Target, the phage gp6-like head-tail connector protein from Pseudomonadaceae: MRLSRIQPPAAEPVTLDEAKYQCKVRHTQADAALTRAIRAARELAEQHTGRALITQQWRQTDPCAPAEIRLRIWPVTAIDKVTVDGVDLTPADYTAYLGDDPRLLPNGDVVWQGRRVDVEYTAGYGASGDDVPAPITRWMLHQIANAHEHSGSVVLGISVSELTFVDHLLDPWIVPR

Starting minibinder: SLTDEEREILIKKFGGINPKAYKRFLEEVEGLSEEEKREKRREFLERMGRIYPRAMKKFLEELQ

The two are predicted to dock like this:
């Protein structure tokens, strides 16, 4: 099974202004660094949870599909296209269970088990960070602030144990394997 | 055992089930030699019969 992103998110879950507020920055000299920190925090959150935060499109390819196809990037809001051995199906050919634990089942006469199946789908919580679960955006803000504190040459006496409890914010959101 | 004419009938019947696949088939065979078209017809029907096996059975019975 292979995953590839087709359409990236149009925005980040945390805005530059939100990151600046969190880090107590009132100037523009750190804008590039904060923008990179936002992207890194988002990528880590998505990688760690297996979730799409801002609405984006993915392709999932199964070269030898099971009868029930489980989609790996949650939450799914739409099935955009299903292709079996290079043949595009119609929406009437399958049933989709969207949201969390998203699945596809063939309808009626359709058989795809053992065949290559490509599924293009839309996943995410919405268009802005306001749509993303608050624990996830809070986790991102902590990561951005931590990266900002350690961007200089000064070594701070912050203990690793104080930082590790922040990881609990993501635990309930981890997609099961 | 199936003639070229019978295969074309079946392909058109699958056009009623999956019009997009039928349109793509017509585009793939445009400009091909008759021998190449025969191979493409056979390949198309093999794929359709695997994806829609009961429809294939029904359509073959209707040819009788």
């Amino acid at each position: 099974m292979r995953l590839s992103r087709i359409q990236p998110p149009a925005a980040e879950p945390v805005t530059l202004d939100e990151a600046k507020y969190q880090c107590k920055v009132r100037h523009t000299q750190a804008d590039a660094a904060l923008t990179r920190a936002i992207r890194a925090a988002r990528e880590l959150a998505e990688q760690h949870t297996g979730r799409a935060l801002i609405t984006q499109q993915w392709r999932q390819t199964d070269p030898c599909a099971p009868a029930e196809i489980r989609l790996r990037i949650w939450p799914v809001t739409a099935i955009d296209k299903v292709t079996v051995d290079g043949v595009d199906l119609t929406p009437a050919d399958y049933t989709a269970y969207l949201g969390d634990d998203p699945r596809l089942l063939p309808n009626g006469d359709v058989v795809w088990q053992g065949r290559r199946v490509d599924v293009e789908y839309t996943a995410g919580y919405g268009a802005s960070g306001d749509d993303v679960p608050a624990p996830i955006t809070r986790w991102m803000l902590h990561q951005i602030a931590n990266a900002h504190e350690h961007s200089g040459s000064v070594v701070l006496g912050i203990s690793v144990s104080e930082l590790t409890f922040v990881d609990h914010l993501l635990d309930p959101w981890i997609v099961p394997r | 055992s199936l003639t070229d004419e019978e295969r074309e009938i079946l392909i058109k019947k699958f056009g009623g089930i999956n019009p997009k696949a039928y349109k793509r088939f017509l585009e793939e065979v445009e400009g091909l030699s008759e021998e190449e078209k025969r191979e493409k017809r056979r390949e198309f029907l093999e794929r359709m019969g695997r994806i829609y096996p009961r429809a294939m059975k029904k359509f073959l019975e209707e040819l009788q």

Structures and outcomes alike are computed rather than measured, so each statement about binding is a prediction drawn from a modeled interface.

## Design 1: R54K

R54K leaves predicted binding essentially unchanged. In helix 4 of the binder, R54 forms a salt bridge with target D109 and a hydrogen bond to the backbone of target G108. The shorter lysine loses both, but still lies against D109 and hydrogen-bonds to it through its own backbone. The arginine's extra polar contacts therefore appear dispensable, and the starting design remains the parent.

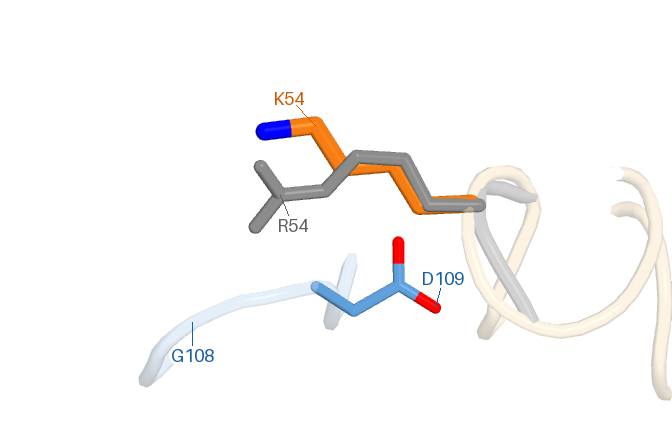
R54K near target G108 and D109, with the old side chain in gray, the new one in orange and target residues in blue. Dashes in these pictures mark polar contacts in a single prediction; the text goes by what most predictions agree on, which may be fewer bonds.

## Design 2: T3D, E6D, K20Q

Together, T3D, E6D and K20Q have no appreciable effect on predicted affinity. Binder positions 3 and 6 make no lasting contact with the target before or after mutation. In helix 2, K20 rests against target D88 and forms a salt bridge with it, whereas Q20 only grazes that residue. Binder R54 also loses its G108 hydrogen bond and D109 salt bridge. Neither salt bridge seems essential, and the parent is retained.

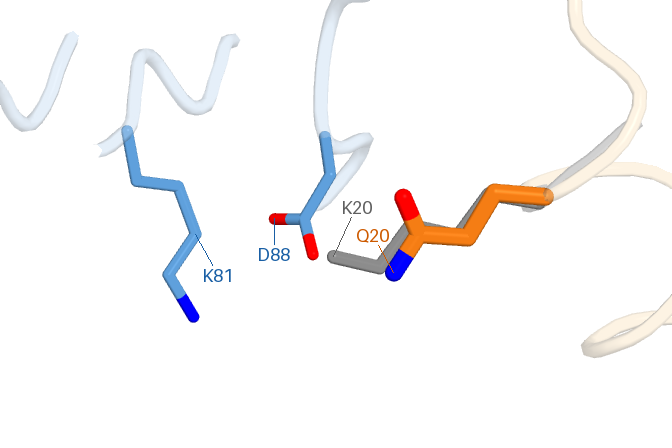
K20Q beside target K81 and D88.

## Design 3: K20Q, R50H, Y52H

The design carrying K20Q, R50H and Y52H is a far poorer predicted binder, and it cannot be placed reliably on the target. In the parent, R50 of helix 3 lies against target R115, while Y52, in the following loop, contacts target V110 and hydrogen-bonds to target D93. Histidine is shorter than either residue and may fail to reach these partners. K20Q was tolerated in design 2, which casts suspicion on the histidines without distinguishing between them. The mutations are dropped.

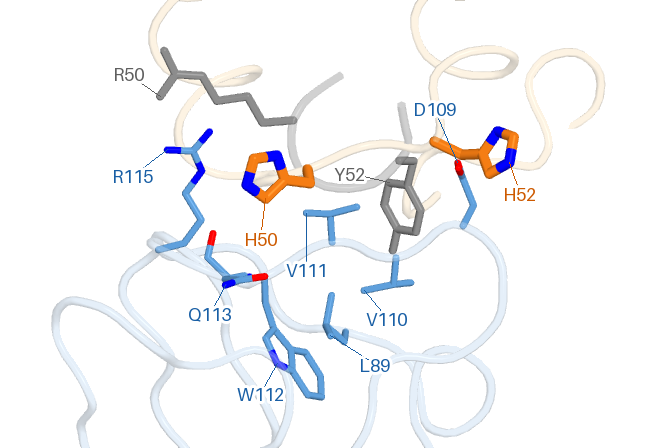
Y52H and R50H, overlaid on the parent's pose, near target V110, V111 and R115.

## Design 4: I17M

I17M is expected to reduce affinity. Binder I17, in helix 1, makes only marginal contact with target T90, and the methionine instead brushes target D109. Such faint contacts do not explain the loss. Replacing a branched side chain with a flexible one might disturb the binder's local packing. The parent keeps I17.

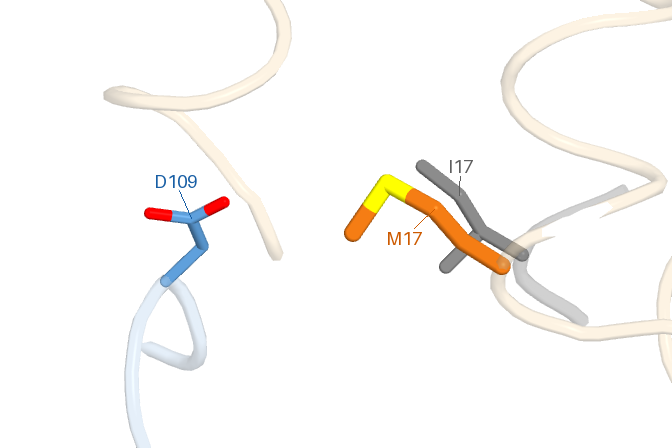
I17M near target D109.

## Design 5: K20I

K20I gives a large predicted gain. The binder gives up its salt bridge to target D88, and the isoleucine settles against target T90. A salt bridge exposed to water often contributes little, since both charges are already well solvated, whereas a compact hydrophobic side chain can bury surface against the methyl group of threonine. Glutamine brought no gain in design 2, suggesting that the new packing matters more than removal of the charge. This design becomes the parent.

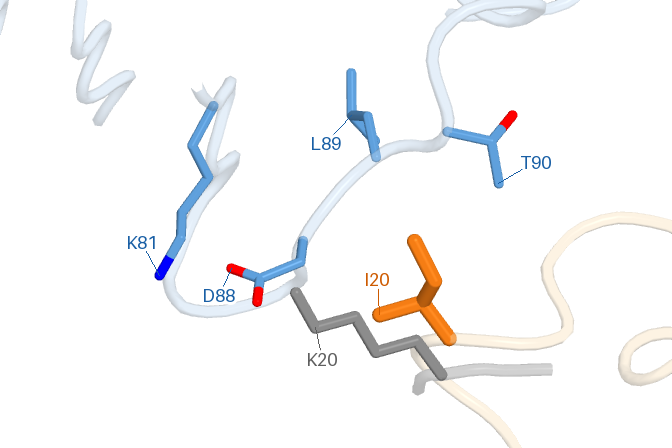
K20I among target K81, D88, L89 and T90.

## Design 6: I20Y, R50L, P53N

Combining I20Y, R50L and P53N produces a large predicted loss. No dependable bound arrangement emerges, so only the parent's contacts are known: binder I20 with target T90, R50 with target R115, and P53, at the start of helix 4, with target V111. Tyrosine may be too bulky for the first site, and asparagine lacks proline's rigid, nonpolar ring. The individual effects cannot be separated, and none of the mutations is kept.

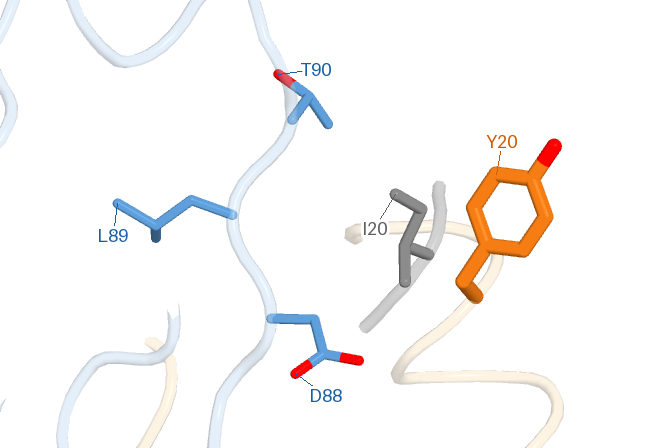
I20Y, superimposed on the parent's pose, beside target D88, L89 and T90.

## Design 7: R50K, R54K, A55K

With R50K, R54K and A55K, the design is a better predicted binder. Like the arginine before it, K50 lies against target R115 despite their shared positive charge. K54 loses the bond to target G108 and the salt bridge to target D109, as in design 1. K55 keeps the alanine's backbone hydrogen bond to D109 and adds a salt bridge to it, while binder I20 gains contact with target D88.

A lysine at 55 may be better placed to pair with the aspartate, but no design tests A55K alone, so the gain belongs to the set. All three mutations join K20I in the new parent.

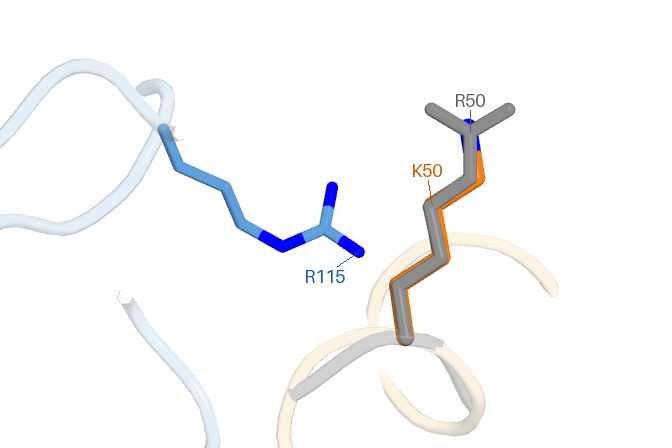
R50K beside target R115.

## Design 8: K50W

Predicted affinity holds about steady with K50W. Tryptophan preserves the binder's contact with target R115 and removes the pairing of like charges. An aromatic ring is a reasonable partner for arginine, yet no benefit appears, which suggests that the repulsion costs little at this site. K50 stays in the parent.

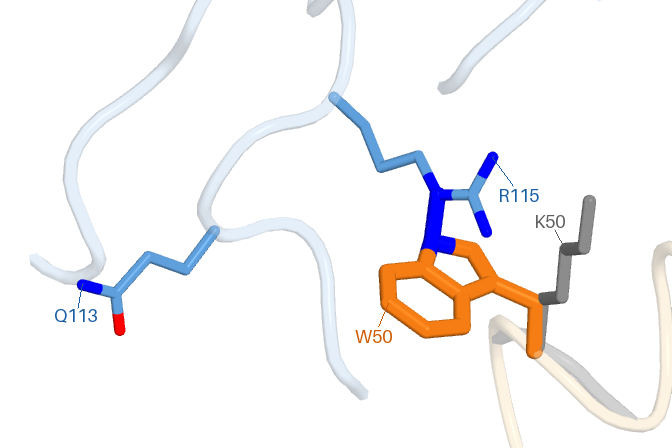
K50W near target Q113 and R115.

## Design 9: N18F, A21P, K54P

N18F, A21P and K54P together are expected to reduce affinity sharply, and the model finds no convincing complex. In the parent, N18, in the loop before helix 2, hydrogen-bonds to the backbone of target D88. A21 lightly contacts target V87, and K54 bonds to target D109 through its backbone. Phenylalanine has no polar side-chain group, and proline lacks a backbone NH and can distort a helix. Any of these changes could be responsible, and all are discarded.

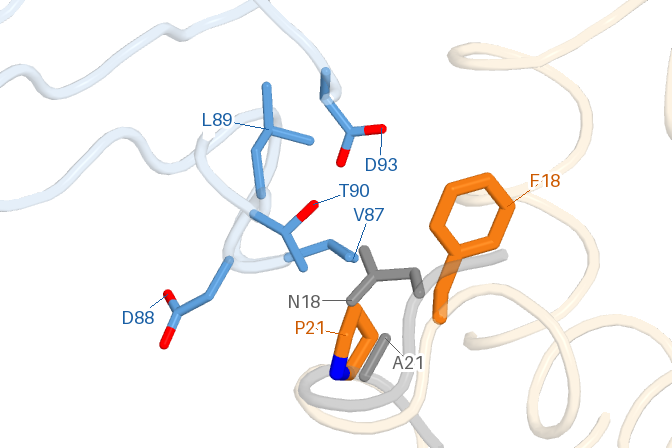
N18F and A21P near target V87, D88, L89, T90 and D93.

## Design 10: N18F

On its own, N18F makes a much poorer predicted binder, again with no reliable placement. This mutation is thus sufficient for a loss like that of design 9, although the prolines are not shown to be harmless. The ring cannot replace the asparagine's hydrogen bond to the target D88 backbone, and it may also crowd the target loop. The parent is unchanged.

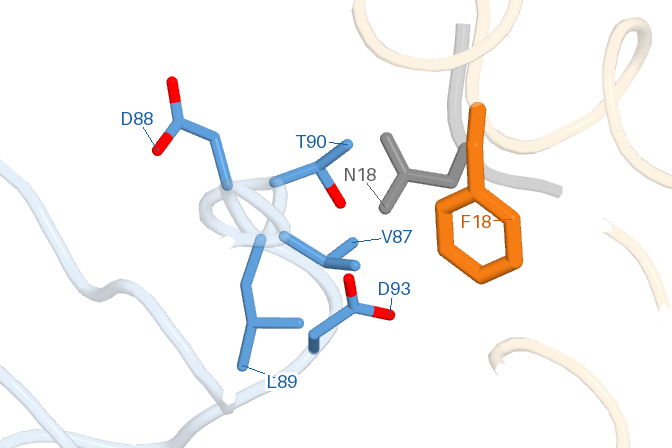
N18F, laid over the parent's pose, beside target residues V87 to T90 and D93.

## Design 11: I17L, K50Y, I51M

A large predicted loss follows from I17L, K50Y and I51M. Binder L17 remains at the fringe of target T90, and Y50 adds a hydrogen bond to target R115 while still resting against it. In helix 3, M51 retains contact with target V84 and V87 and reaches L89, but loses the backbone-to-backbone hydrogen bond that I51 makes with target V111.

Neighboring contacts also shift. Binder Y52 and P53 now touch target D109, while P53 leaves V111, M48 leaves V87, and K55 loses its salt bridge. The longer methionine may displace this segment, though it is not tested alone. The added contacts evidently do not compensate, and the parent stands.

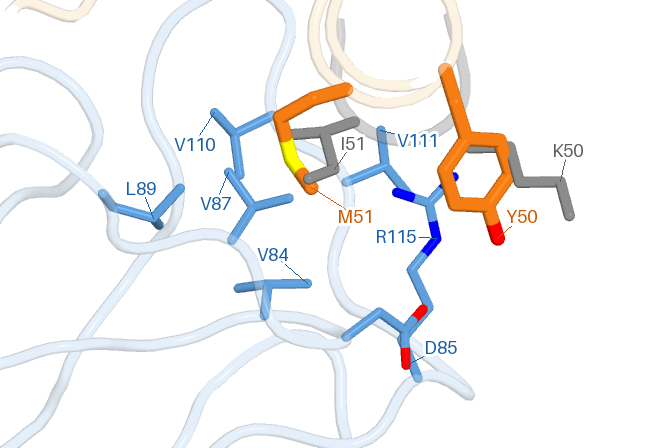
I51M and K50Y near target V84, V87, L89, V111 and R115.

## Design 12: N18V, P53E, K54E

The combination of N18V, P53E and K54E is a far poorer predicted binder whose position on the target is unresolved. Valine cannot make the side-chain hydrogen bond from binder position 18 to target D88. The glutamates replace residues that contact target V111 and D109, and would bring negative charge close to that aspartate. Both effects are plausible causes, and the set is not carried forward.

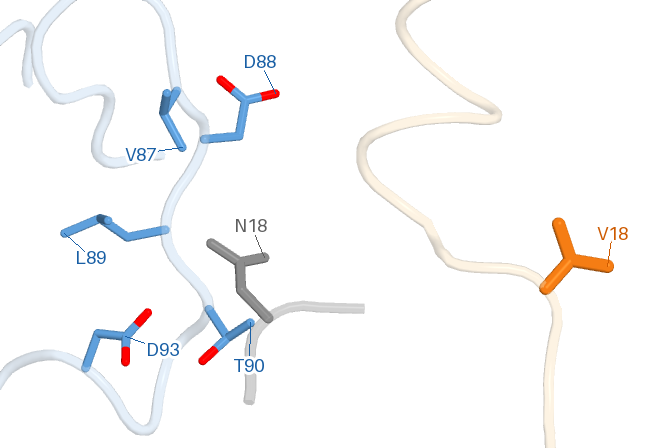
N18V, shown on the parent's pose, near target V87, D88, T90 and D93.

## Design 13: N18Q

N18Q is expected to reduce affinity greatly, and it yields no trustworthy bound structure. Glutamine retains the amide of binder N18 but extends it by one methylene group. Together with the phenylalanine result, this suggests that polarity alone is insufficient: the site seems to need an amide at just the right distance from the target D88 backbone. N18 is retained.

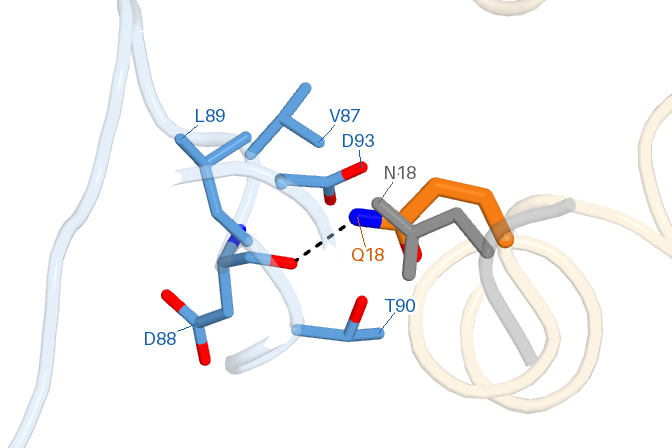
N18Q beside target V87, D88, L89, T90 and D93.

## Design 14: I51N, Y52R, P53H

Introducing I51N, Y52R and P53H causes a large predicted loss, with the binding mode left uncertain. In the parent, these consecutive binder residues cover target V84, V87, V110 and V111, and Y52 also bonds to target D93. Polar replacements probably suit this valine-rich surface poorly, even though arginine could in principle pair with D93. No single mutation can be blamed, and the parent is kept.

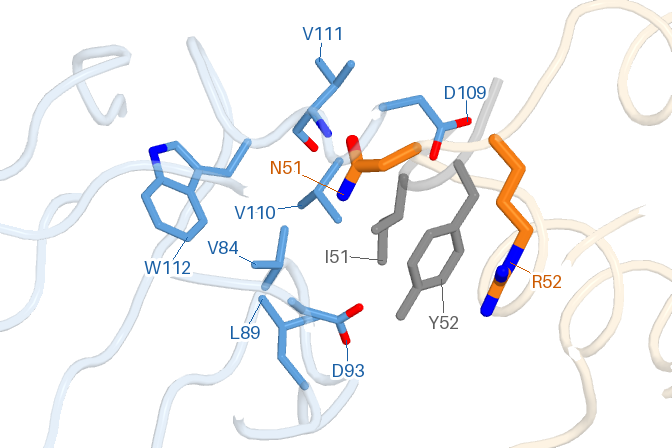
I51N and Y52R, overlaid on the parent's pose, near target V84, D93, V110 and V111.

## Design 15: I17L, P53V, K55M

I17L, P53V and K55M yield a much poorer predicted binder that cannot be positioned with confidence. Leucine alters the binder's slight contact site with target T90. Valine keeps a nonpolar group at the position facing target V111 but removes proline's backbone constraint, and methionine cannot form the K55 salt bridge to target D109. Their contributions remain unresolved, and none is adopted.

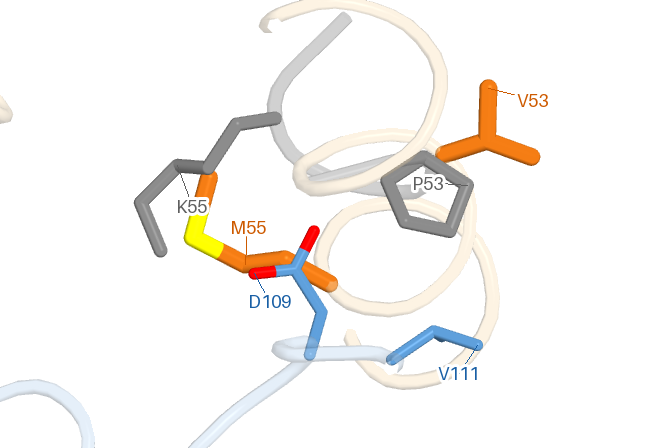
P53V and K55M, superimposed on the parent's pose, beside target D109 and V111.

## Final design

Design 7 is the best overall. It carries K20I, R50K, R54K and A55K, has a confidently modeled interface, and is a far better predicted binder than the starting design.

Final sequence: SLTDEEREILIKKFGGINPIAYKRFLEEVEGLSEEEKREKRREFLERMGKIYPKKMKKFLEELQ

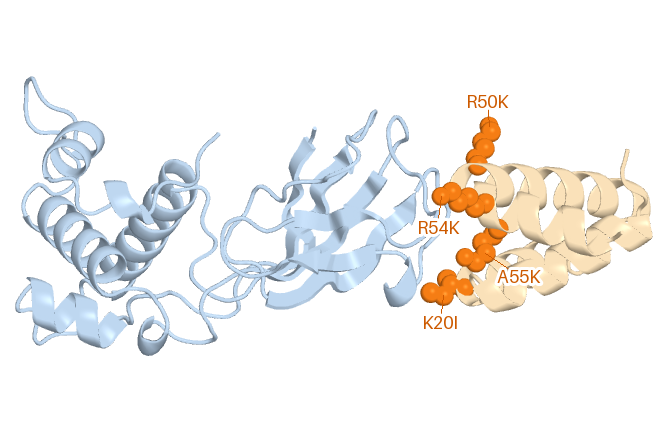
The final complex, with the target in pale blue, the binder in pale orange and side chains that differ from the start as orange spheres.

## What the predictions favor

Along the target's D88–T90 loop, the predictions favor asparagine at binder position 18, bonded to the D88 backbone, and a compact hydrophobic isoleucine at 20, against D88 and T90. Single mutations support both choices, as well as isoleucine over methionine at 17.

The center of the modeled interface is binder I51, Y52 and P53, with R47 and M48 also contacting target V87. It pairs nonpolar surfaces with the target's valines and makes hydrogen bonds to the V111 backbone and D93. Every design altering positions 51 to 53 shows a large predicted loss, although each carries several mutations.

Near target D109, the favored design has backbone hydrogen bonds from positions 54 and 55 and a salt bridge from K55. Position 54 accepts arginine or lysine, and position 50, facing target R115, accepts lysine or tryptophan about equally. The predictions argue against enlarging N18 and, less directly, against polar replacements at 51 to 53, acidic residues near D109, and new prolines at 21 or 54.